# Fitting a nanobody to a SnoaL-like domain

A tryptophan, set in a strand, is the bulkiest residue at the site explored here. It belongs to the target, a SnoaL-like domain-containing protein from Streptosporangiales, and the binder is a nanobody. Every structure and binding outcome below is computed, not measured.

Target sequence: MKEHMMSREVAKEPRDLSRLFFERVNAGDVGGVVELFEPDAVSRFPDGTLAVGHDQLRAAFEELVASGVEFSAVDDRPSLVNGDLAMTSRHLPIGDVPVEVARRQADGSWRWVLDWANVLTS

Starting nanobody: QVQLVESGGGLVQPGGSLRLSCVDSRSSFRFFSKNWYRQAPGKERELVAALTPDGSTNYADSVKGRFTISRDNAKNTVYLQMRDLKPEDTAVYYCNLLLTYRGPVEPWGQGTQVTVSS

Backbone model:
């Protein structure tokens, strides 16, 4: 039984964002997934479509959660960090190269500001 | 729930061909690559072929030129056409979804056995 509802874990480091994303998608927590993004964040999804801001991100992640899919853990790689900005990328086994940019918030936590699923697509 | 059903495996001789099928009843979602993986006894599961939402394809080096991934949208089916099969291709083959920048979907299906015996 939960004693209170106030504390979702925040991303203390840029690499926490990916882990929290998977945990919250697996839990069906769309609001928690959206909170990993800044209110004006922009994501470009694997099919080339964009989501701009929390309303569009919420709509997209409602679709993802509603599908009932679950994810295994993803390899956390170090971010390239300069001040309040961090950039992560990886070369996926399927050949894709995602790039993510996160920003440090006033409370010291991190949120995504840009999310490009595969920069190798035009 | 996402339901992926693999079929088309069997026993073939070296140099033979098989076509594997993966029916995907619920995953017309814009986030996912549809992929074939394989796992030989005592080995880790490895990516064999991927079909991304934008229609592009990728292959493991060990199967390039021999395997072709394709789809039939009318049947919600993804195929893996395997030609010039070798004993090293013996494995259980799995179809799965991958959120291309986040990871593969759970749970995995039962897979379909491919055995290439010389």

Numbering runs sequentially along each chain, with no antibody scheme. Substitutions are always in the binder, and each mutant is built on and compared with the current lead, the best design so far.

## CDR3 and its neighbouring loops

The starting design has no reliable pose, so its residues have no known contacts. Which direction does predicted binding move with L to I at position 98, in CDR3?

Result: Nowhere; it stays flat. Rearranging this greasy side chain leaves the pose unresolved.

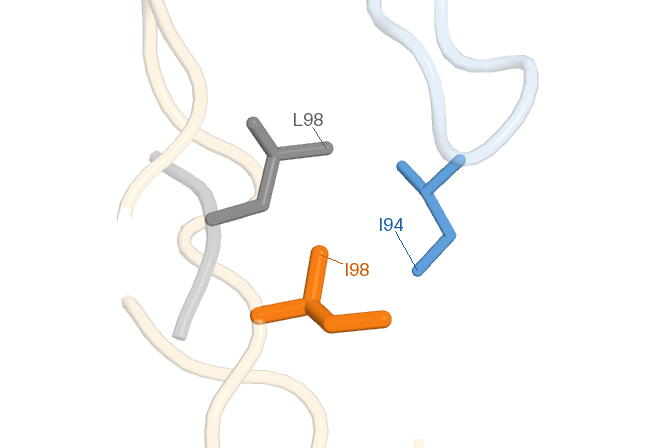
L to I at position 98 near target I94, with the old side chain gray, the new one orange and target residues blue. Dashes in these pictures mark polar contacts in a single prediction; the text goes by what most predictions agree on, which may be fewer bonds.

Is P to S at position 53, in CDR2, together with L to Y at position 99, in CDR3, a predicted upgrade?

Result: No, more of a sidegrade. There is still no dependable pose to interpret.

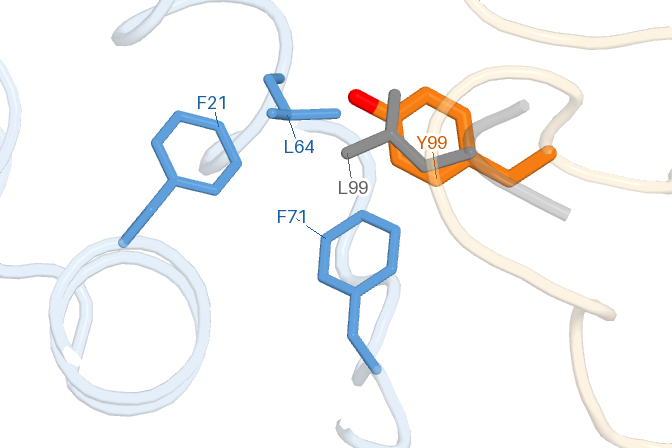
L to Y at position 99, with target F21, L64 and F71.

How does Y to W at position 101, in CDR3, affect the modelled bound state?

Result: Its stability is about the same. W101 does settle against target P46 and A117, with a backbone hydrogen bond to R90, but these contacts bring no advantage.

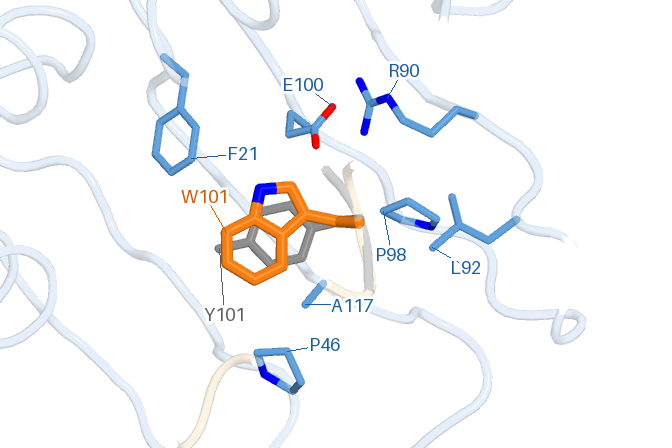
Y to W at position 101, with target P46, R90 and A117.

Is predicted binding better after R to N at position 30, in CDR1, and L to F at position 99, or not?

Result: It's worse. With no trustworthy pose before or after, the cause is unclear.

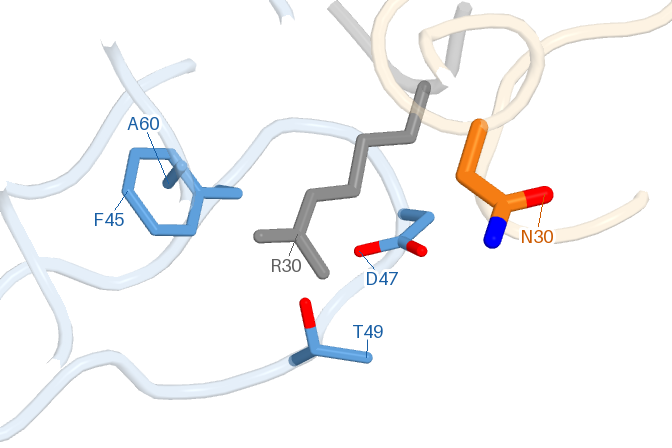
R to N at position 30, with target F45, D47, T49 and A60.

Would T to R at position 100, in CDR3, be predicted to mature affinity?

Result: Yes, greatly, and this mutant becomes the current lead. R100 lies against target P46 and I94 and forms a salt bridge with D96. Arginine offers a long stem for nonpolar neighbours and a positive tip for an acid, which probably anchors the loop.

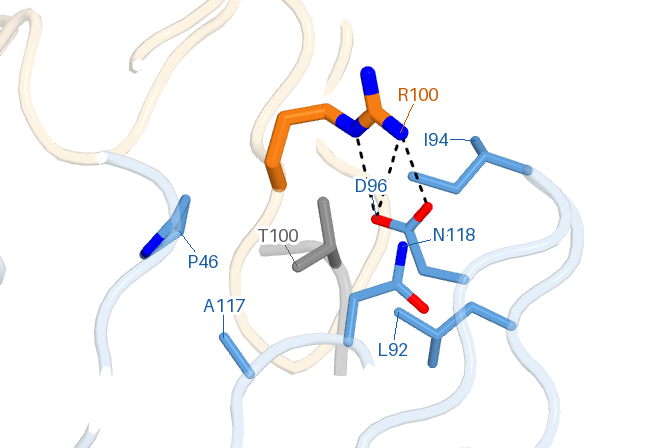
T to R at position 100, with target P46, I94 and D96.

## The CDR1 edge and the flanks of CDR3

In CDR1, R26 rests on target S67, and S28 hydrogen-bonds to target E63. Which way does predicted binding move with R to G at position 26 and S to R at position 28?

Result: Sharply downward, and the pose becomes uncertain. Glycine removes a contact surface, while arginine may be too long for serine's place. Either could be responsible.

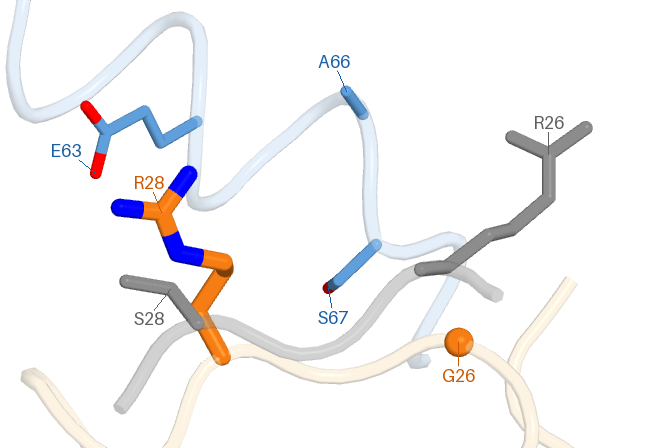
R to G at position 26 and S to R at position 28, with target E63, A66 and S67.

Binder L99 touches target V69 and F71. Is L to V at position 99 a predicted upgrade?

Result: No, a sidegrade, so leucine stays. V99 keeps F71 but loses V69, while binder Y101 gains target D115. This greasy patch seems to tolerate a smaller side chain.

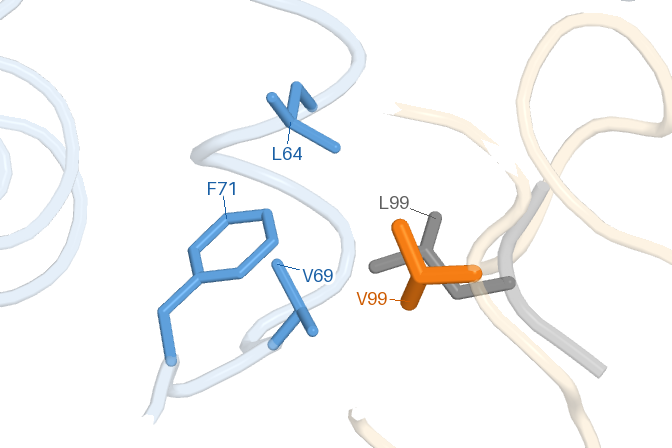
L to V at position 99, with target L64, V69 and F71.

K34 in CDR1 has no lasting target contact, and P104 in CDR3 leans on target P93. What do K to R at position 34 and P to T at position 104 do to the modelled bound state?

Result: It is strongly stabilised, and both substitutions enter the current lead. R34 makes no steady contact either, and T104 meets target I94. Binder Y101 gains target D115, and binder R102 is no longer close to the like charge of target R90. Replacing proline may let CDR3 seat better, but neither substitution is tested alone.

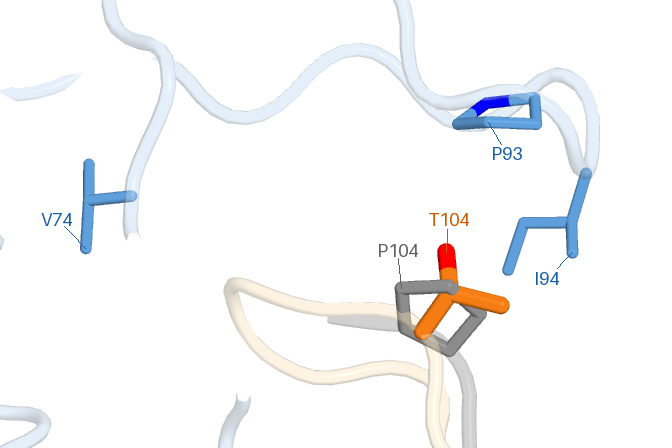
P to T at position 104, with target V74, P93 and I94.

## Around target P46 and D47

Binder P53 sits on target P46 and D47, and binder L98 on target I94. Is predicted binding better after P to R at position 53 and L to F at position 98?

Result: No, it's much worse. F98 keeps I94. R53 keeps proline's partners and hydrogen-bonds to the P46 backbone, but approaches target R44, and binder R30 loses its salt bridge to D47. Charge repulsion is plausible, though the larger F98 may also contribute.

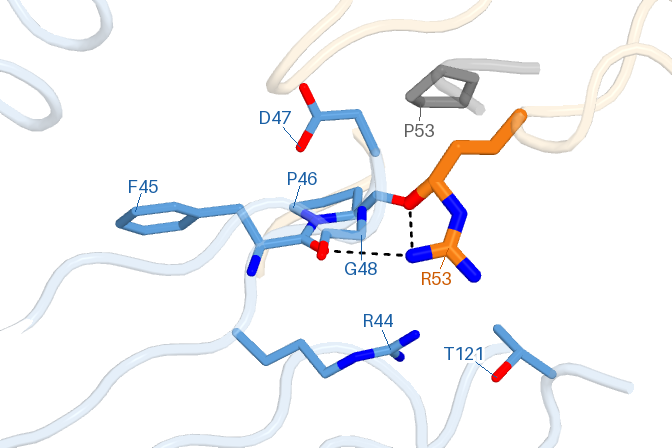
P to R at position 53, with target R44, P46 and D47.

Binder S27 only grazes target S67. Binder R30 lies on target F45 and D47, holding D47 through both a salt bridge and a backbone hydrogen bond. Would S to E at position 27 with R to S at position 30 mature predicted affinity?

Result: No, it erodes it. E27 remains marginal, S30 hardly reaches D47, and binder F31 loses target A60 and L64. Losing arginine's reach and charge is the likelier cause.

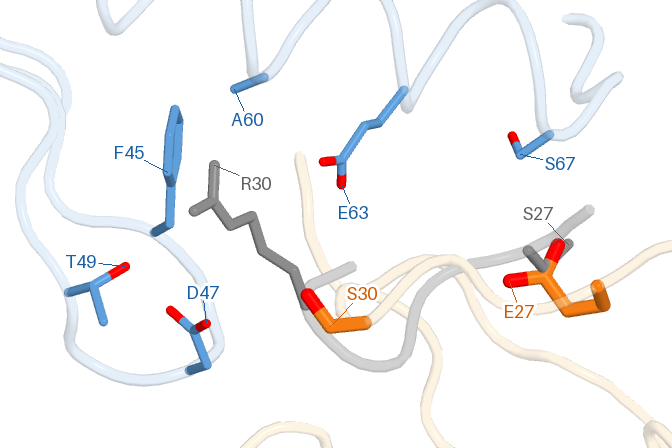
S to E at position 27 and R to S at position 30, with target F45, D47 and S67.

## The aromatic centre

F32 in CDR1 contacts target S67 and V69. R102 in CDR3 lies against target F21, F22 and W112 and pairs with the acids E100 and D115. Where does predicted binding go with F to Y at position 32 and R to K at position 102?

Result: It stays about level, and the current lead stands. Y32 hydrogen-bonds to S67 but loses V69. K102 retains the aromatic contacts and both salt bridges, and makes a backbone hydrogen bond to target R90 while nearing its charge. Either long cation appears to suit this pocket.

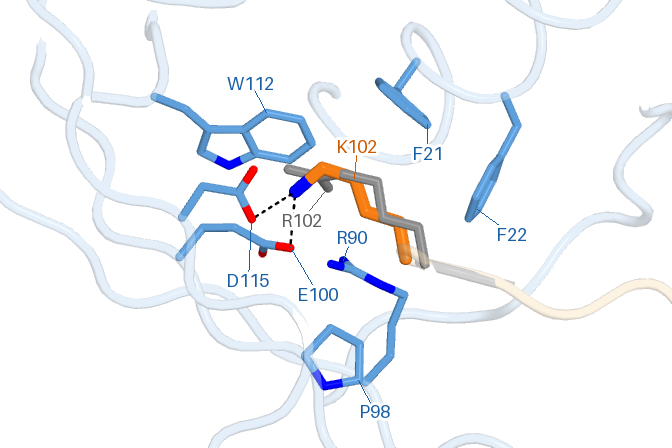
R to K at position 102, with target F21, F22, E100, W112 and D115.

Binder Y101 nestles among target F21, F45, P46, F61, L64 and A117 and hydrogen-bonds to D115. Is Y to D at position 101 a predicted upgrade?

Result: No, a severe downgrade. The pose shifts, leaving D101 merely brushing target S72, L92 and P93. A small acid probably cannot replace a large ring in a greasy pocket that already holds a negative charge.

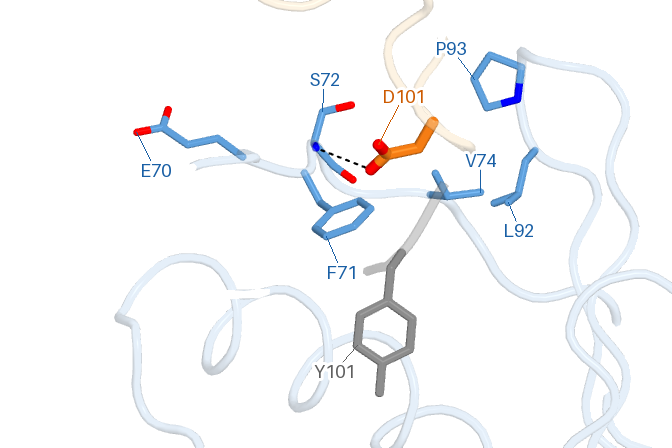
Y to D at position 101, with the old binder laid onto the new pose beside target S72, L92 and P93.

F31 in CDR1 covers target F45, P46, A60 and L64, and binder L99 touches target F71. How do F to G at position 31 and L to I at position 99 affect the modelled bound state?

Result: It is strongly destabilised. I99 reaches V69 and F71, but G31 barely meets P46, and CDR1 loses its hydrogen bond to target E63 and salt bridge to D47. The missing ring is the main suspect.

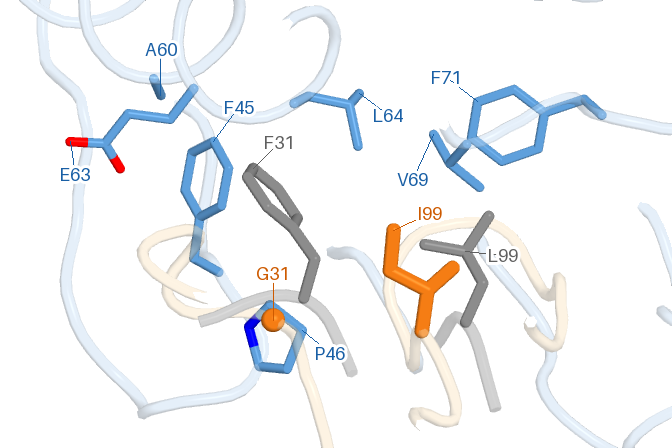
F to G at position 31 and L to I at position 99, with target F45, P46, L64 and F71.

Binder L98 and R100 share target I94, and R100 also engages P46 and D96. Is predicted binding better after L to I at position 98 and R to P at position 100?

Result: No, far worse. I98 keeps its contact, whereas P100 retains only P46. The lost salt bridge and a stiffer backbone may both matter.

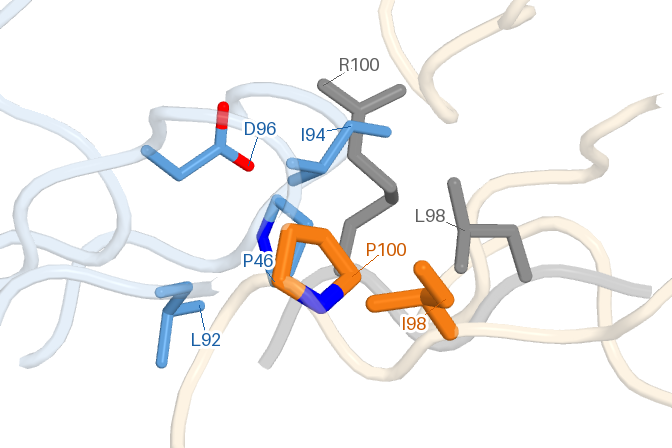
L to I at position 98 and R to P at position 100, with target P46, I94 and D96.

Binder F31 covers the patch around target F45, and binder R102 fills the pocket by target W112. Would F to E at position 31 with R to P at position 102 mature predicted affinity?

Result: No, it erodes it badly, and no reliable pose remains. One substitution puts charge on a greasy surface and the other deprives two acids of their partner; their effects cannot be separated.

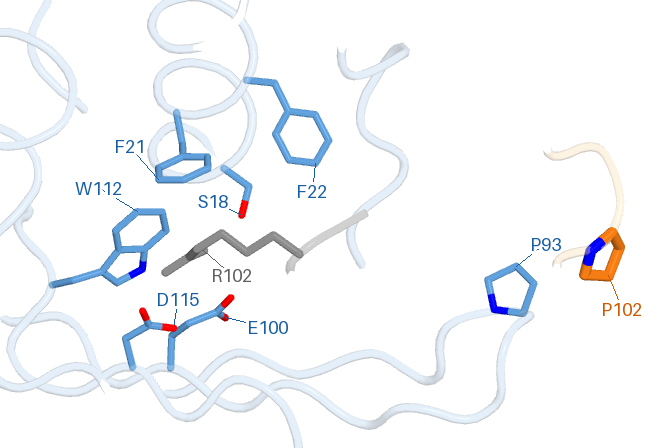
R to P at position 102, with the mutant laid onto the earlier pose beside target F21, F22, E100, W112 and D115.

## The loops around the centre

Binder R30 pairs with target D47 beside F45, and binder L99 rests on target F71. Which direction does predicted binding move with R to Y at position 30 and L to I at position 99?

Result: Steeply downward. I99 keeps F71. Y30 contacts target F45, A60 and E63 and preserves the backbone bond to D47, but cannot form a salt bridge. Charge may matter more than bulk here, although isoleucine could share the blame.

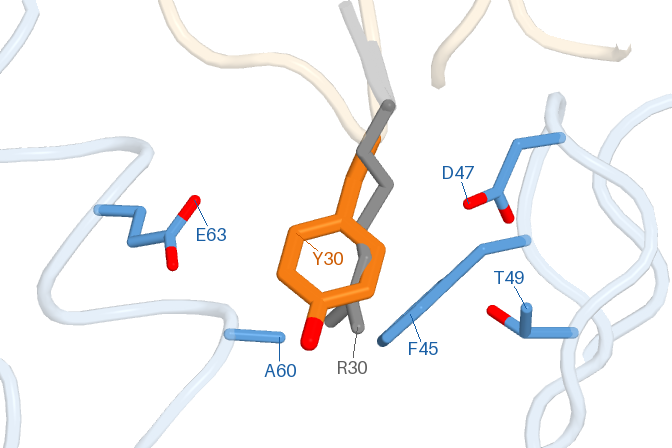
R to Y at position 30, with target F45, D47, A60 and E63.

D54 in CDR2 touches target D47. Is D to E at position 54 a predicted upgrade?

Result: No, a sidegrade that is not carried forward. E54 keeps the same charge and contact, so the extra length seems unimportant.

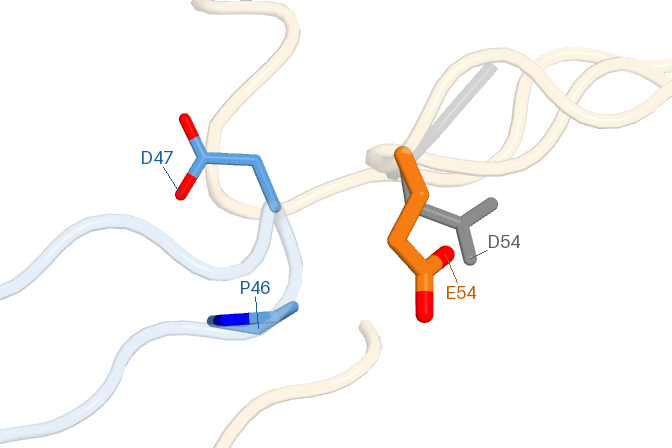
D to E at position 54, with target P46 and D47.

Binder R100 spans target P46, I94 and D96. What does R to P at position 100, on its own, do to the modelled bound state?

Result: It is greatly destabilised. P100 only skims target L92 and D96, and binder Y101 loses target F21 and F45. Proline alone thus suffices for a large loss, perhaps by unseating its neighbour as well as removing the salt bridge.

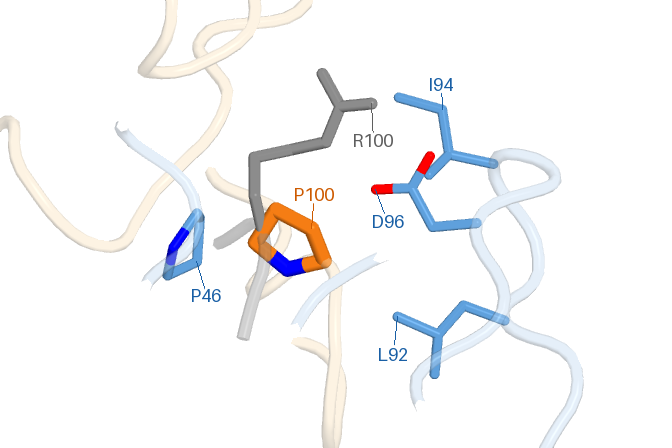
R to P at position 100, with target P46, L92, I94 and D96.

In CDR3, V105 just brushes target E70, and P107 has no steady contact. Is predicted binding better after V to A at position 105 and P to A at position 107?

Result: Better, yes, and both are kept. A105 sits on target V69 and F71, while A107 still has no steady partner. Binder V2 gains target V69 and binder R30 adds a salt bridge to target E63, though it loses its backbone bond to D47. A smaller side chain or a freer loop may allow a closer fit.

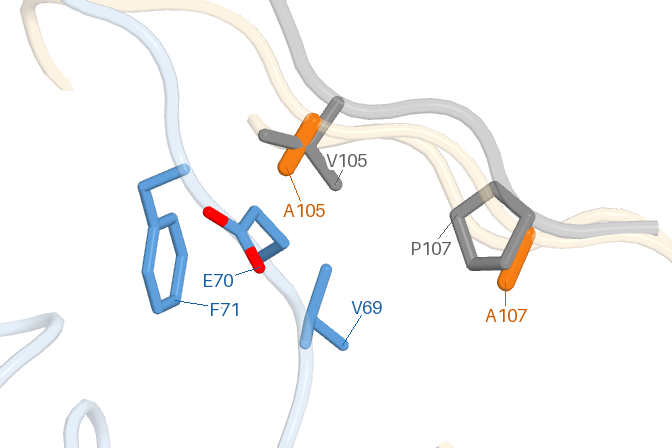
V to A at position 105, with target V69, E70 and F71.

## What this target wants

That mutant is the best design overall, with a confidently modelled interface and far better predicted binding than the start. It carries R34, R100, T104, A105 and A107.

Final nanobody: QVQLVESGGGLVQPGGSLRLSCVDSRSSFRFFSRNWYRQAPGKERELVAALTPDGSTNYADSVKGRFTISRDNAKNTVYLQMRDLKPEDTAVYYCNLLLRYRGTAEAWGQGTQVTVSS

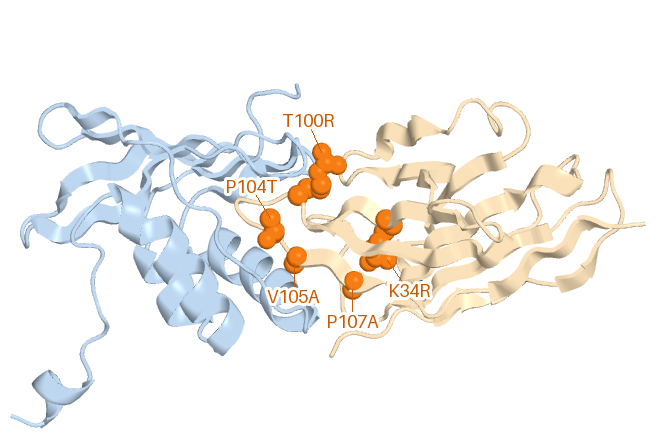
The whole final complex, with the target pale blue, the binder pale orange and side chains that differ from the start as orange spheres.

The predictions favor a large aromatic at binder position 101, among target F21, F45 and F61, flanked by long positive side chains. Arginine at position 100 reaches target D96, and arginine, or apparently lysine, at position 102 meets target E100 and D115 beside W112.

In CDR1, evidence from paired substitutions favors F31 on the patch around target F45, R30 near target D47 and E63, and keeping R26 and S28 against target S67 and E63. Binder F32, L99 and A105 cover target V69 and F71, a surface that appears to suit modest nonpolar side chains at positions 99 and 105. Binder R34 with T104, and A105 with A107, are supported only as pairs.

The predictions argue against proline at position 100 and an acid at position 101. Less directly, they disfavor removing the ring at position 31, removing the charge at position 30 or 102, and placing a cation at position 53, near target R44.